User: The target is a PemK/MazF family toxin from a type II toxin-antitoxin system of Comamonadaceae: MAIKFQPAPGTILNCDFHGFIVPEIVKTRQVVVLWKHKSNARLVYVVPLSTTAPHDPSLALELAGGPPILRQGQDQATRTWVKCDMVYTVSTERLSMPVNRASRRTASAPININISTPDLMAVRKLVAMALRLV

The starting design is a 91-residue minibinder: GISEEVYAELLENIKDSEKFFMRENPESKDLKKVFKMLKEALQMLKDGDDKDDIRKMLKKIDDAINNGDLEMDVKMALKQLLGMLRVNFNQ

Predicted structure:
Amino acid sequence: MAIKFQPAPGTILNCDFHGFIVPEIVKTRQVVVLWKHKSNARLVYVVPLSTTAPHDPSLALELAGGPPILRQGQDQATRTWVKCDMVYTVSTERLSMPVNRASRRTASAPININISTPDLMAVRKLVAMALRLV
Amino acid sequence: GISEEVYAELLENIKDSEKFFMRENPESKDLKKVFKMLKEALQMLKDGDDKDDIRKMLKKIDDAINNGDLEMDVKMALKQLLGMLRVNFNQ
Repeated sequence: MAIKFQPAPGTILNCDFHGFIVPEIVKTRQVVVLWKHKSNARLVYVVPLSTTAPHDPSLALELAGGPPILRQGQDQATRTWVKCDMVYTVSTERLSMPVNRASRRTASAPININISTPDLMAVRKLVAMALRLV
Repeated sequence: GISEEVYAELLENIKDSEKFFMRENPESKDLKKVFKMLKEALQMLKDGDDKDDIRKMLKKIDDAINNGDLEMDVKMALKQLLGMLRVNFNQ
């Protein structure tokens, strides 16, 4: 269910990239919120998470604790990166809270996960480097 | 305590959210209370206050959000701000 508020920078959300074109992201991925859009409350700047090793590690930030949300087949040793060279501007209608996995006895519930503010600052610096602004 | 740069970032996020939500809910006493408490907790983080005191404040904020007369979307947004404080407290 899409969020109905502009998310805080550093928050991890699901983003539905439906309608984009390969090699853009074209399916749902977890993203980190970089910035709110200043003039449009329904727009947000995001970068994706990936467990695939980046082609250019100098433009990705590895998360020290592994995946923020463990998927099937993952553990804390699974390597995860913020891909800081893949910046998207998206509508909040694409964004939803991550959920814990439902089971026979436990319904899915939204979870709130953030990267640390030092990590957010590192991500923003790498984005600036990827965009050749520094 | 947290650095000046981390403090400034967290404060800007809290203030931006406060401006947005108070414009839409100008008479909400619960919303004013939560934003005041978020700023107090952030100041405690900056000052390097006792960790047990900070934990107690973060719990008070969570309780204030849960018990407040607030729309669910507002509660979720406030929980994101509280989460930002928690992740930086646990660093």

Where do they meet?

Model: The binder's helix 1 lies against target Pro9 and the helix carrying Thr117, Pro118, Met121 and Arg124. Its helix 4 runs from target Phe5, Ala8 and Thr11 to Asn112, Ile115, Ser116 and Thr117. All structures and binding outcomes here are computed predictions, not measurements.

User: Binder Glu12 grazes target Lys38, and binder Asn88 hydrogen-bonds to target Thr117. Does mutating glutamate 12 to arginine and asparagine 88 to histidine compromise recognition?

Model: Yes, predicted recognition is compromised, and the start remains the best design so far. The variant cannot be placed reliably. Histidine may fit poorly against Thr117, or arginine may repel Lys38.

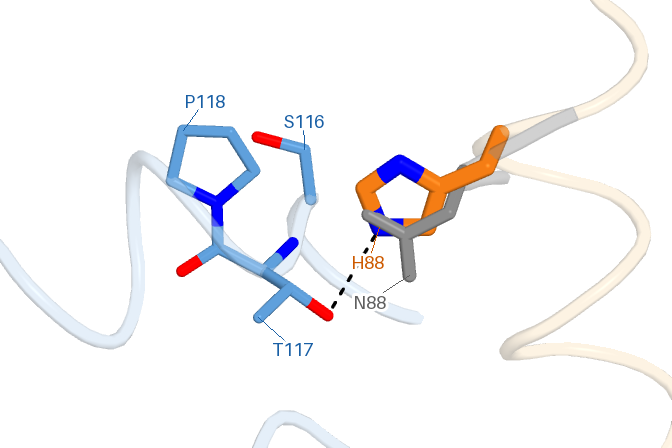
Asparagine 88 to histidine near target Thr117, with the old side chain gray, the new one orange and target residues blue. Only one of the repeated predictions is pictured each time, with dashes for its possible hydrogen bonds; the text counts only contacts that most of the models share.

User: Binder Val6 rests on target Thr117 and Pro118, while binder Gln80 touches target Phe5 and Thr11 and bonds to Ala8's backbone. Is binding preserved, improved or reduced with valine 6 to glutamine and glutamine 80 to lysine?

Model: Greatly reduced, by prediction, with no dependable docking. Losing either the nonpolar contact or the amide could explain it.

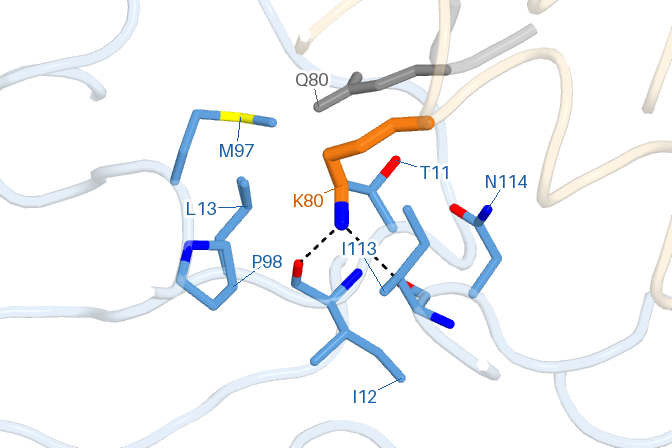
Glutamine 80 to lysine, with target Thr11, Met97 and Asn114.

User: Binder Met84 brushes target Ala8, Pro9 and Asn114, and binder Gln91 touches target Ser116. Do methionine 84 to leucine and glutamine 91 to isoleucine make a weaker or stronger partner?

Model: Apparently neither, in the model, so the start stays. Binder Leu84 and Val87 settle against Asn114, while Ile91 finds no lasting contact. These small shifts may cancel out.

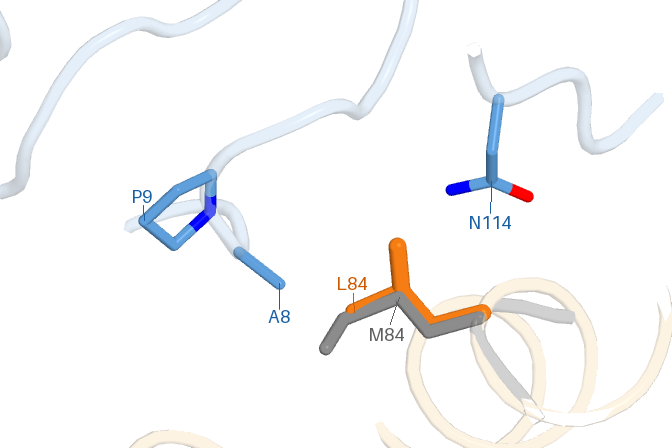
Methionine 84 to leucine, with target Ala8, Pro9 and Asn114.

User: Does glutamine 80 to asparagine, at that contact with target Phe5, Ala8 and Thr11, hurt binding?

Model: No, it is predicted to help, making this the best design so far. Asn80 keeps the Phe5 contact and Ala8 bond and now hydrogen-bonds to Thr11, while binder Val87 meets target Asn114. The shorter side chain probably positions its amide better.

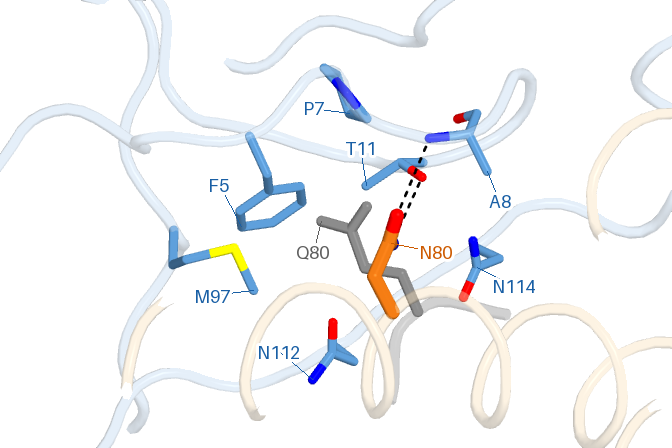
Glutamine 80 to asparagine, with target Phe5, Ala8 and Thr11.

User: Binder Ala77 touches target Phe5. Is alanine 77 to methionine likely to hurt the interaction?

Model: No, it is expected to help, and Met77 joins Asn80 in the best design so far. Flexible methionine may cover Phe5's ring more fully. Binder Ser17 also gains a hydrogen bond to target Lys36.

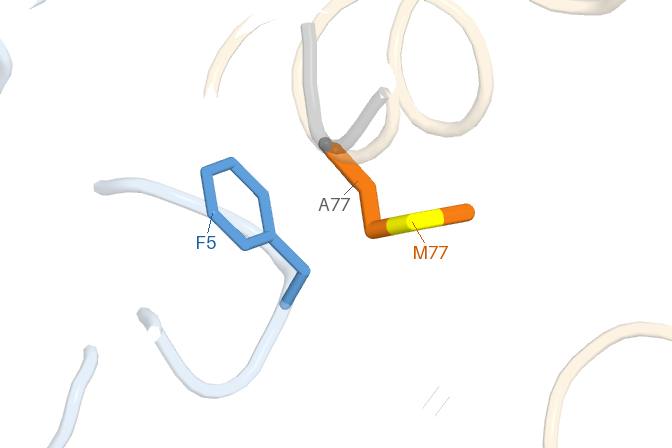
Alanine 77 to methionine, beside target Phe5.

User: Binder Lys51, in helix 3, has no lasting target contact, and binder Met76 lies against target Phe5 and Met97. Do lysine 51 to arginine and methionine 76 to phenylalanine compromise recognition?

Model: Yes, severely, in the prediction. Phe76 trades both partners for target Pro110, and helix 1 loses its contacts with target Pro9 and Lys36. Arg51 still makes no steady contact, so the rigid ring is the likelier cause, though it is not isolated.

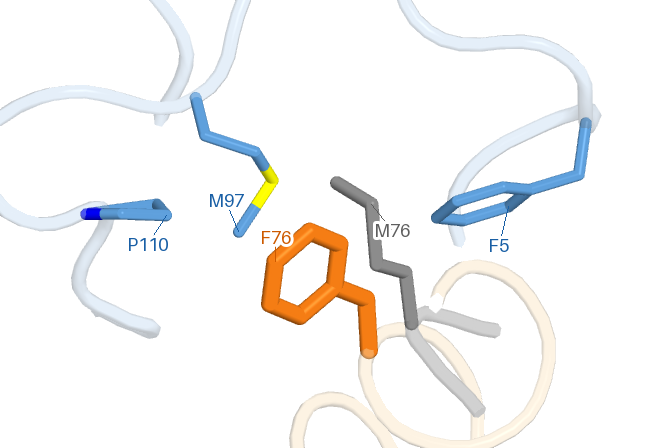
Methionine 76 to phenylalanine, with target Phe5, Met97 and Pro110.

User: Binder Leu10 only skims target Thr117. Is binding preserved, improved or reduced following leucine 10 to glutamine?

Model: Predicted binding is sharply reduced. Gln10 hydrogen-bonds to Thr117, but binder Asn13 leaves target Pro9. Leucine may support the binder's own helix packing, which a polar residue would unsettle.

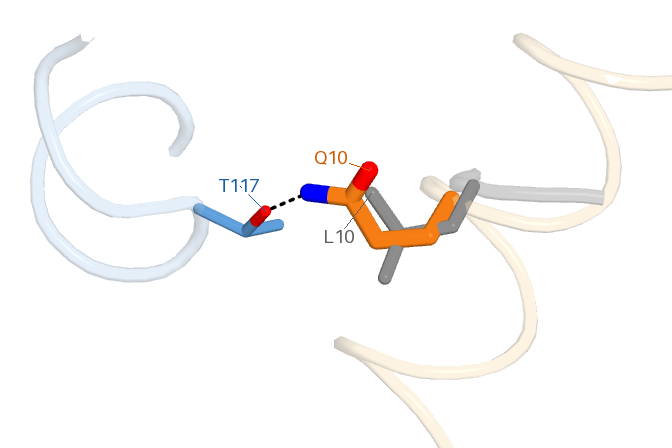
Leucine 10 to glutamine, beside target Thr117.

User: Binder Met77 and Asn80 both touch target Phe5, and Asn80 bonds to target Ala8 and Thr11. Do methionine 77 to leucine and asparagine 80 to valine make a weaker or stronger partner?

Model: Much weaker, it appears from the model, which finds no convincing arrangement. Valine's side chain cannot hydrogen-bond, but leucine may also contribute.

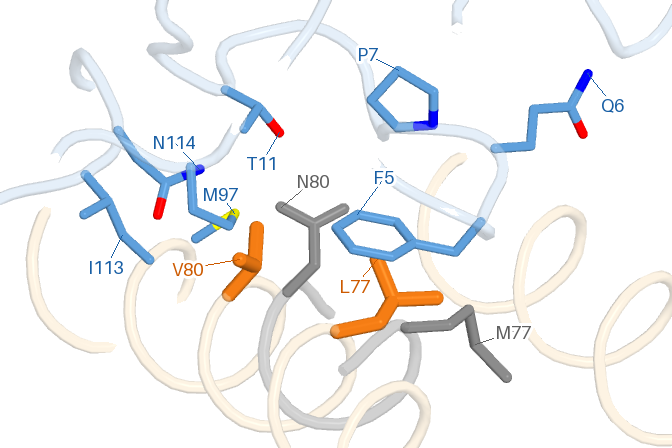
Asparagine 80 to valine and methionine 77 to leucine, with target Phe5 and Thr11.

User: Does methionine 77 to phenylalanine, against target Phe5, hurt binding?

Model: Yes, it hurts predicted binding badly. Phe77 still meets Phe5, and binder Glu9 reaches target Met121. A stiff ring may fit less well than a flexible chain.

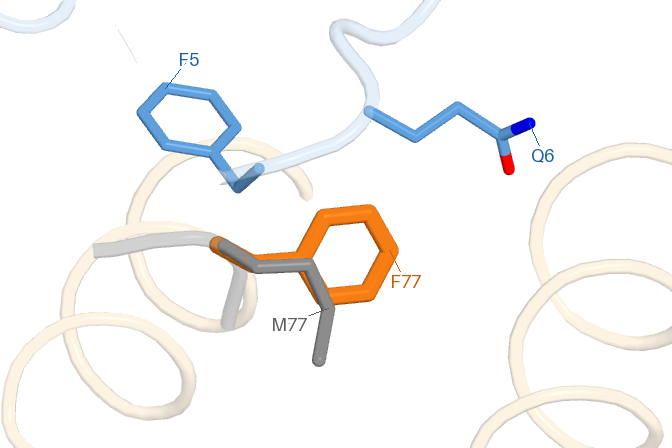
Methionine 77 to phenylalanine, with target Phe5 and Gln6.

User: Is methionine 77 to valine, at the same Phe5 contact, likely to hurt the interaction?

Model: Yes, a large loss is predicted. Val77 touches Phe5, but binder Asn80 no longer does, and the bond to target Lys36 disappears. Short, branched valine may seat helix 4 differently.

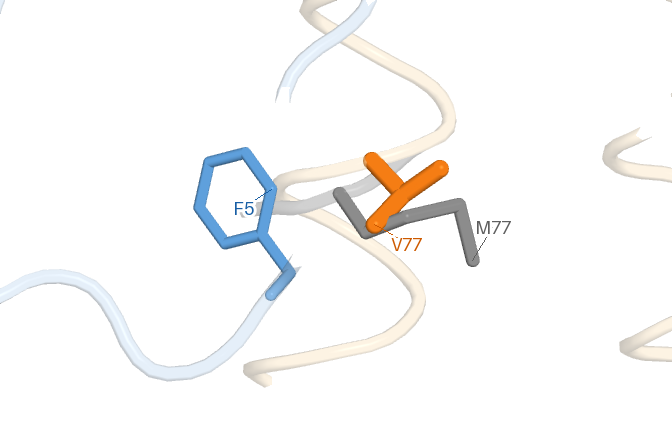
Methionine 77 to valine, beside target Phe5.

User: Binder Val6 sits on target Thr117 and Pro118, and binder Asn80 bonds to target Ala8 and Thr11. Do valine 6 to leucine and asparagine 80 to glutamine compromise recognition?

Model: Yes, computed recognition drops steeply, leaving no trustworthy placement. Gln80 docks in the starting design, so the larger Leu6 may crowd the target helix, although the reversal probably costs something too.

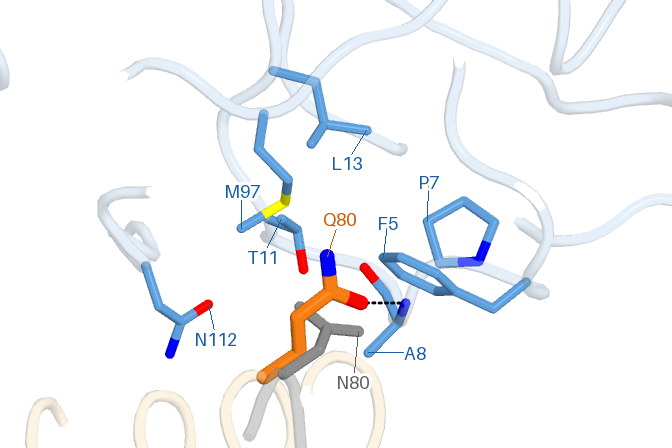
Asparagine 80 to glutamine, with target Phe5, Ala8 and Thr11.

User: Binder Asn13 rests on target Pro9. Is binding preserved, improved or reduced following asparagine 13 to valine?

Model: Strongly reduced, the prediction says. Val13 keeps Pro9, and contacts form with target Pro110, Asn112 and Met121, while the Lys36 bond goes. The contacts do not clearly explain so large a drop.

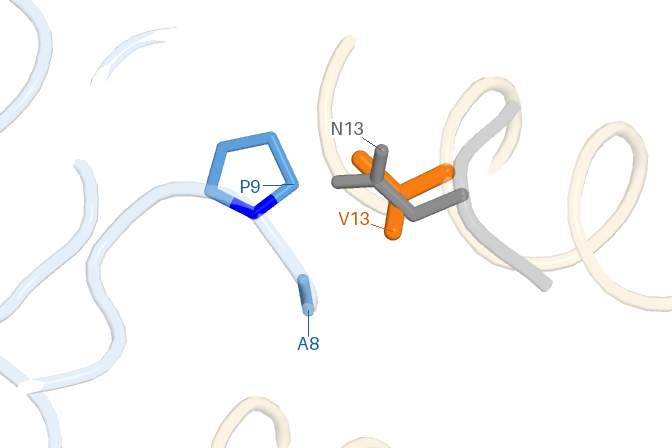
Asparagine 13 to valine, with target Ala8 and Pro9.

User: Binder Met77 covers target Phe5, and binder Lys79 grazes target Asn112. Do methionine 77 to alanine and lysine 79 to alanine make a weaker or stronger partner?

Model: Far weaker, as modelled. Ala77 still touches Phe5, and binder Asn80 and the backbone of Ala79 bond to Asn112. Undoing methionine's earlier gain probably matters, but the mutations' shares are unknown.

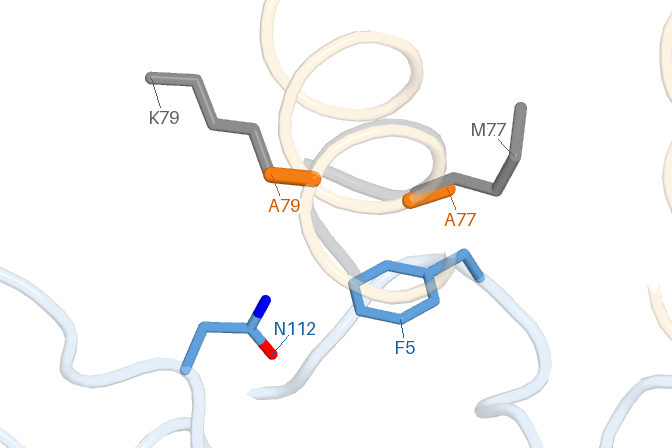
Methionine 77 to alanine and lysine 79 to alanine, with target Phe5 and Asn112.

User: Binder Glu9 touches target Thr117 and forms a salt bridge with target Arg124, and binder Asp16 brushes target Lys36. Do glutamate 9 to phenylalanine and aspartate 16 to glutamate hurt binding?

Model: Yes, heavily, by prediction. Phe9 spreads over target Pro9, Thr117, Leu120 and Met121, and Glu16 pairs with Lys36. Losing the Arg124 bridge and binder Asn13's contact with Pro9 may outweigh those additions.

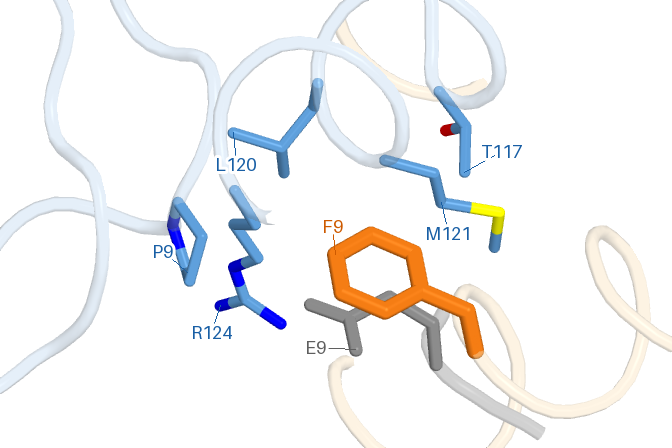
Glutamate 9 to phenylalanine, with target Thr117, Met121 and Arg124.

User: Is methionine 77 to leucine on its own, against target Phe5, likely to hurt the interaction?

Model: Yes, it is expected to hurt considerably. Leu77 keeps Phe5, but binder Asn13 slips off target Pro9. Since alanine, valine, leucine and phenylalanine all trail methionine, this spot seems to want length with flexibility.

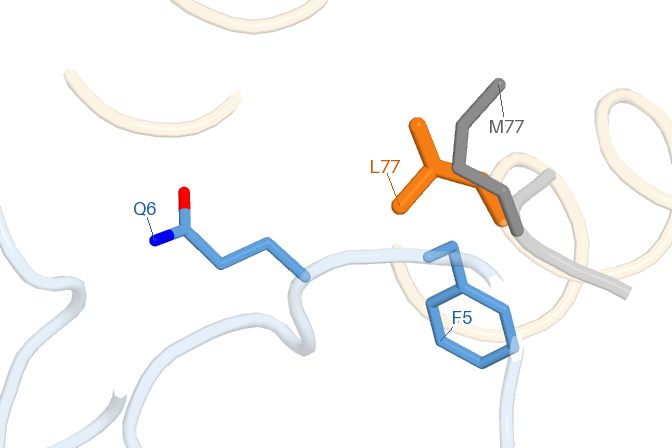
Methionine 77 to leucine, with target Phe5 and Gln6.

User: Binder Met84 skims target Ala8 and Asn114, and binder Asn88 bonds to target Thr117. Do methionine 84 to arginine and asparagine 88 to aspartate compromise recognition?

Model: No, predicted recognition improves greatly, and this becomes the best design so far. Arg84 lies against target Ala8, Gly10 and Asn114, hydrogen-bonding to Asn114, Thr117 and the backbones of Pro9, Gly10 and Ile115. Asp88 keeps the Thr117 bonds and nestles against that residue. Arginine suits backbone carbonyls, and aspartate suits the start of a helix, so either or both may be responsible.

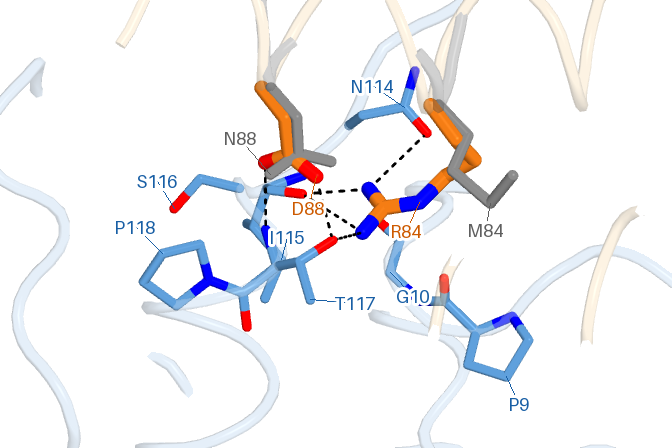
Methionine 84 to arginine and asparagine 88 to aspartate, with target Pro9, Gly10, Asn114 and Thr117.

User: Binder Asn13 now rests on target Ala8, and binder Asp16 grazes target Lys36. Is binding preserved, improved or reduced with asparagine 13 to glycine and aspartate 16 to glutamate?

Model: Predicted binding is much reduced. Gly13 loses its contact, Glu16 still only brushes Lys36, and binder Arg84 loses its bond to target Asn114. Glycine may loosen helix 1, though it is not tested alone.

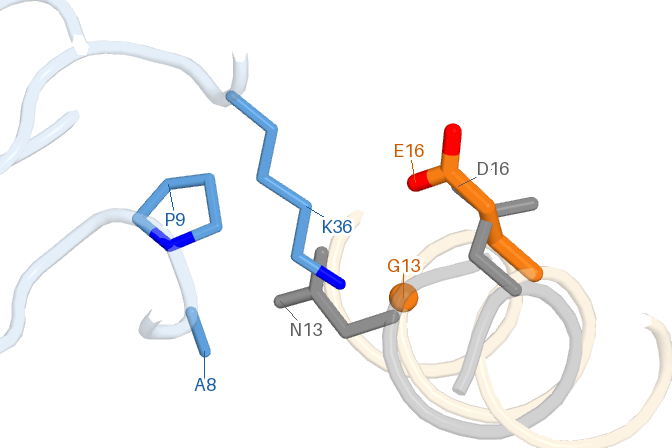
Asparagine 13 to glycine and aspartate 16 to glutamate, with target Ala8, Pro9 and Lys36.

User: Which design is best overall?

Model: The one with Met77, Asn80, Arg84 and Asp88, predicted to bind far better than the start, with a confidently modelled interface: GISEEVYAELLENIKDSEKFFMRENPESKDLKKVFKMLKEALQMLKDGDDKDDIRKMLKKIDDAINNGDLEMDVKMMLKNLLGRLRVDFNQ

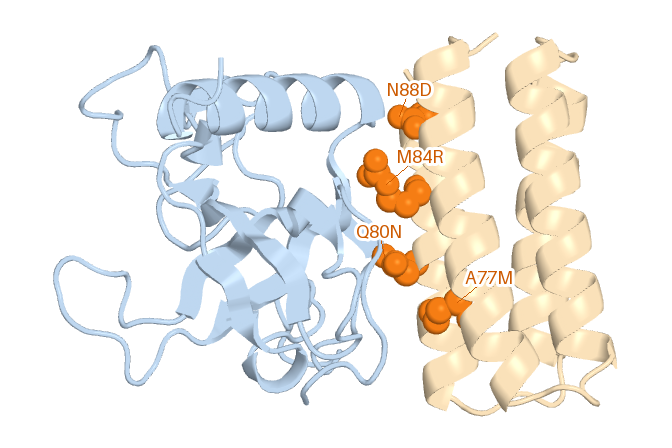
The final complex, with the target pale blue, the binder pale orange and the changed side chains as orange spheres.

User: What does this target want from a binder?

Model: On helix 4, the predictions favor flexible methionines at 76 and 77 against target Phe5, and a short amide at 80 for target Ala8 and Thr11. They also favor Arg84 with Asp88, bonding to the target's backbone and Thr117.

On helix 1, they favor keeping compact Val6 by target Pro118, Glu9 paired with target Arg124, nonpolar Leu10, and Asn13 by target Ala8 and Pro9. They disfavor branched or aromatic residues at 77, glutamine at 10 and valine at 13. Aromatics at 9 or 76 and glycine at 13 are also suspect, though each appears only alongside another mutation. Extra contacts alone do not ensure better predicted binding.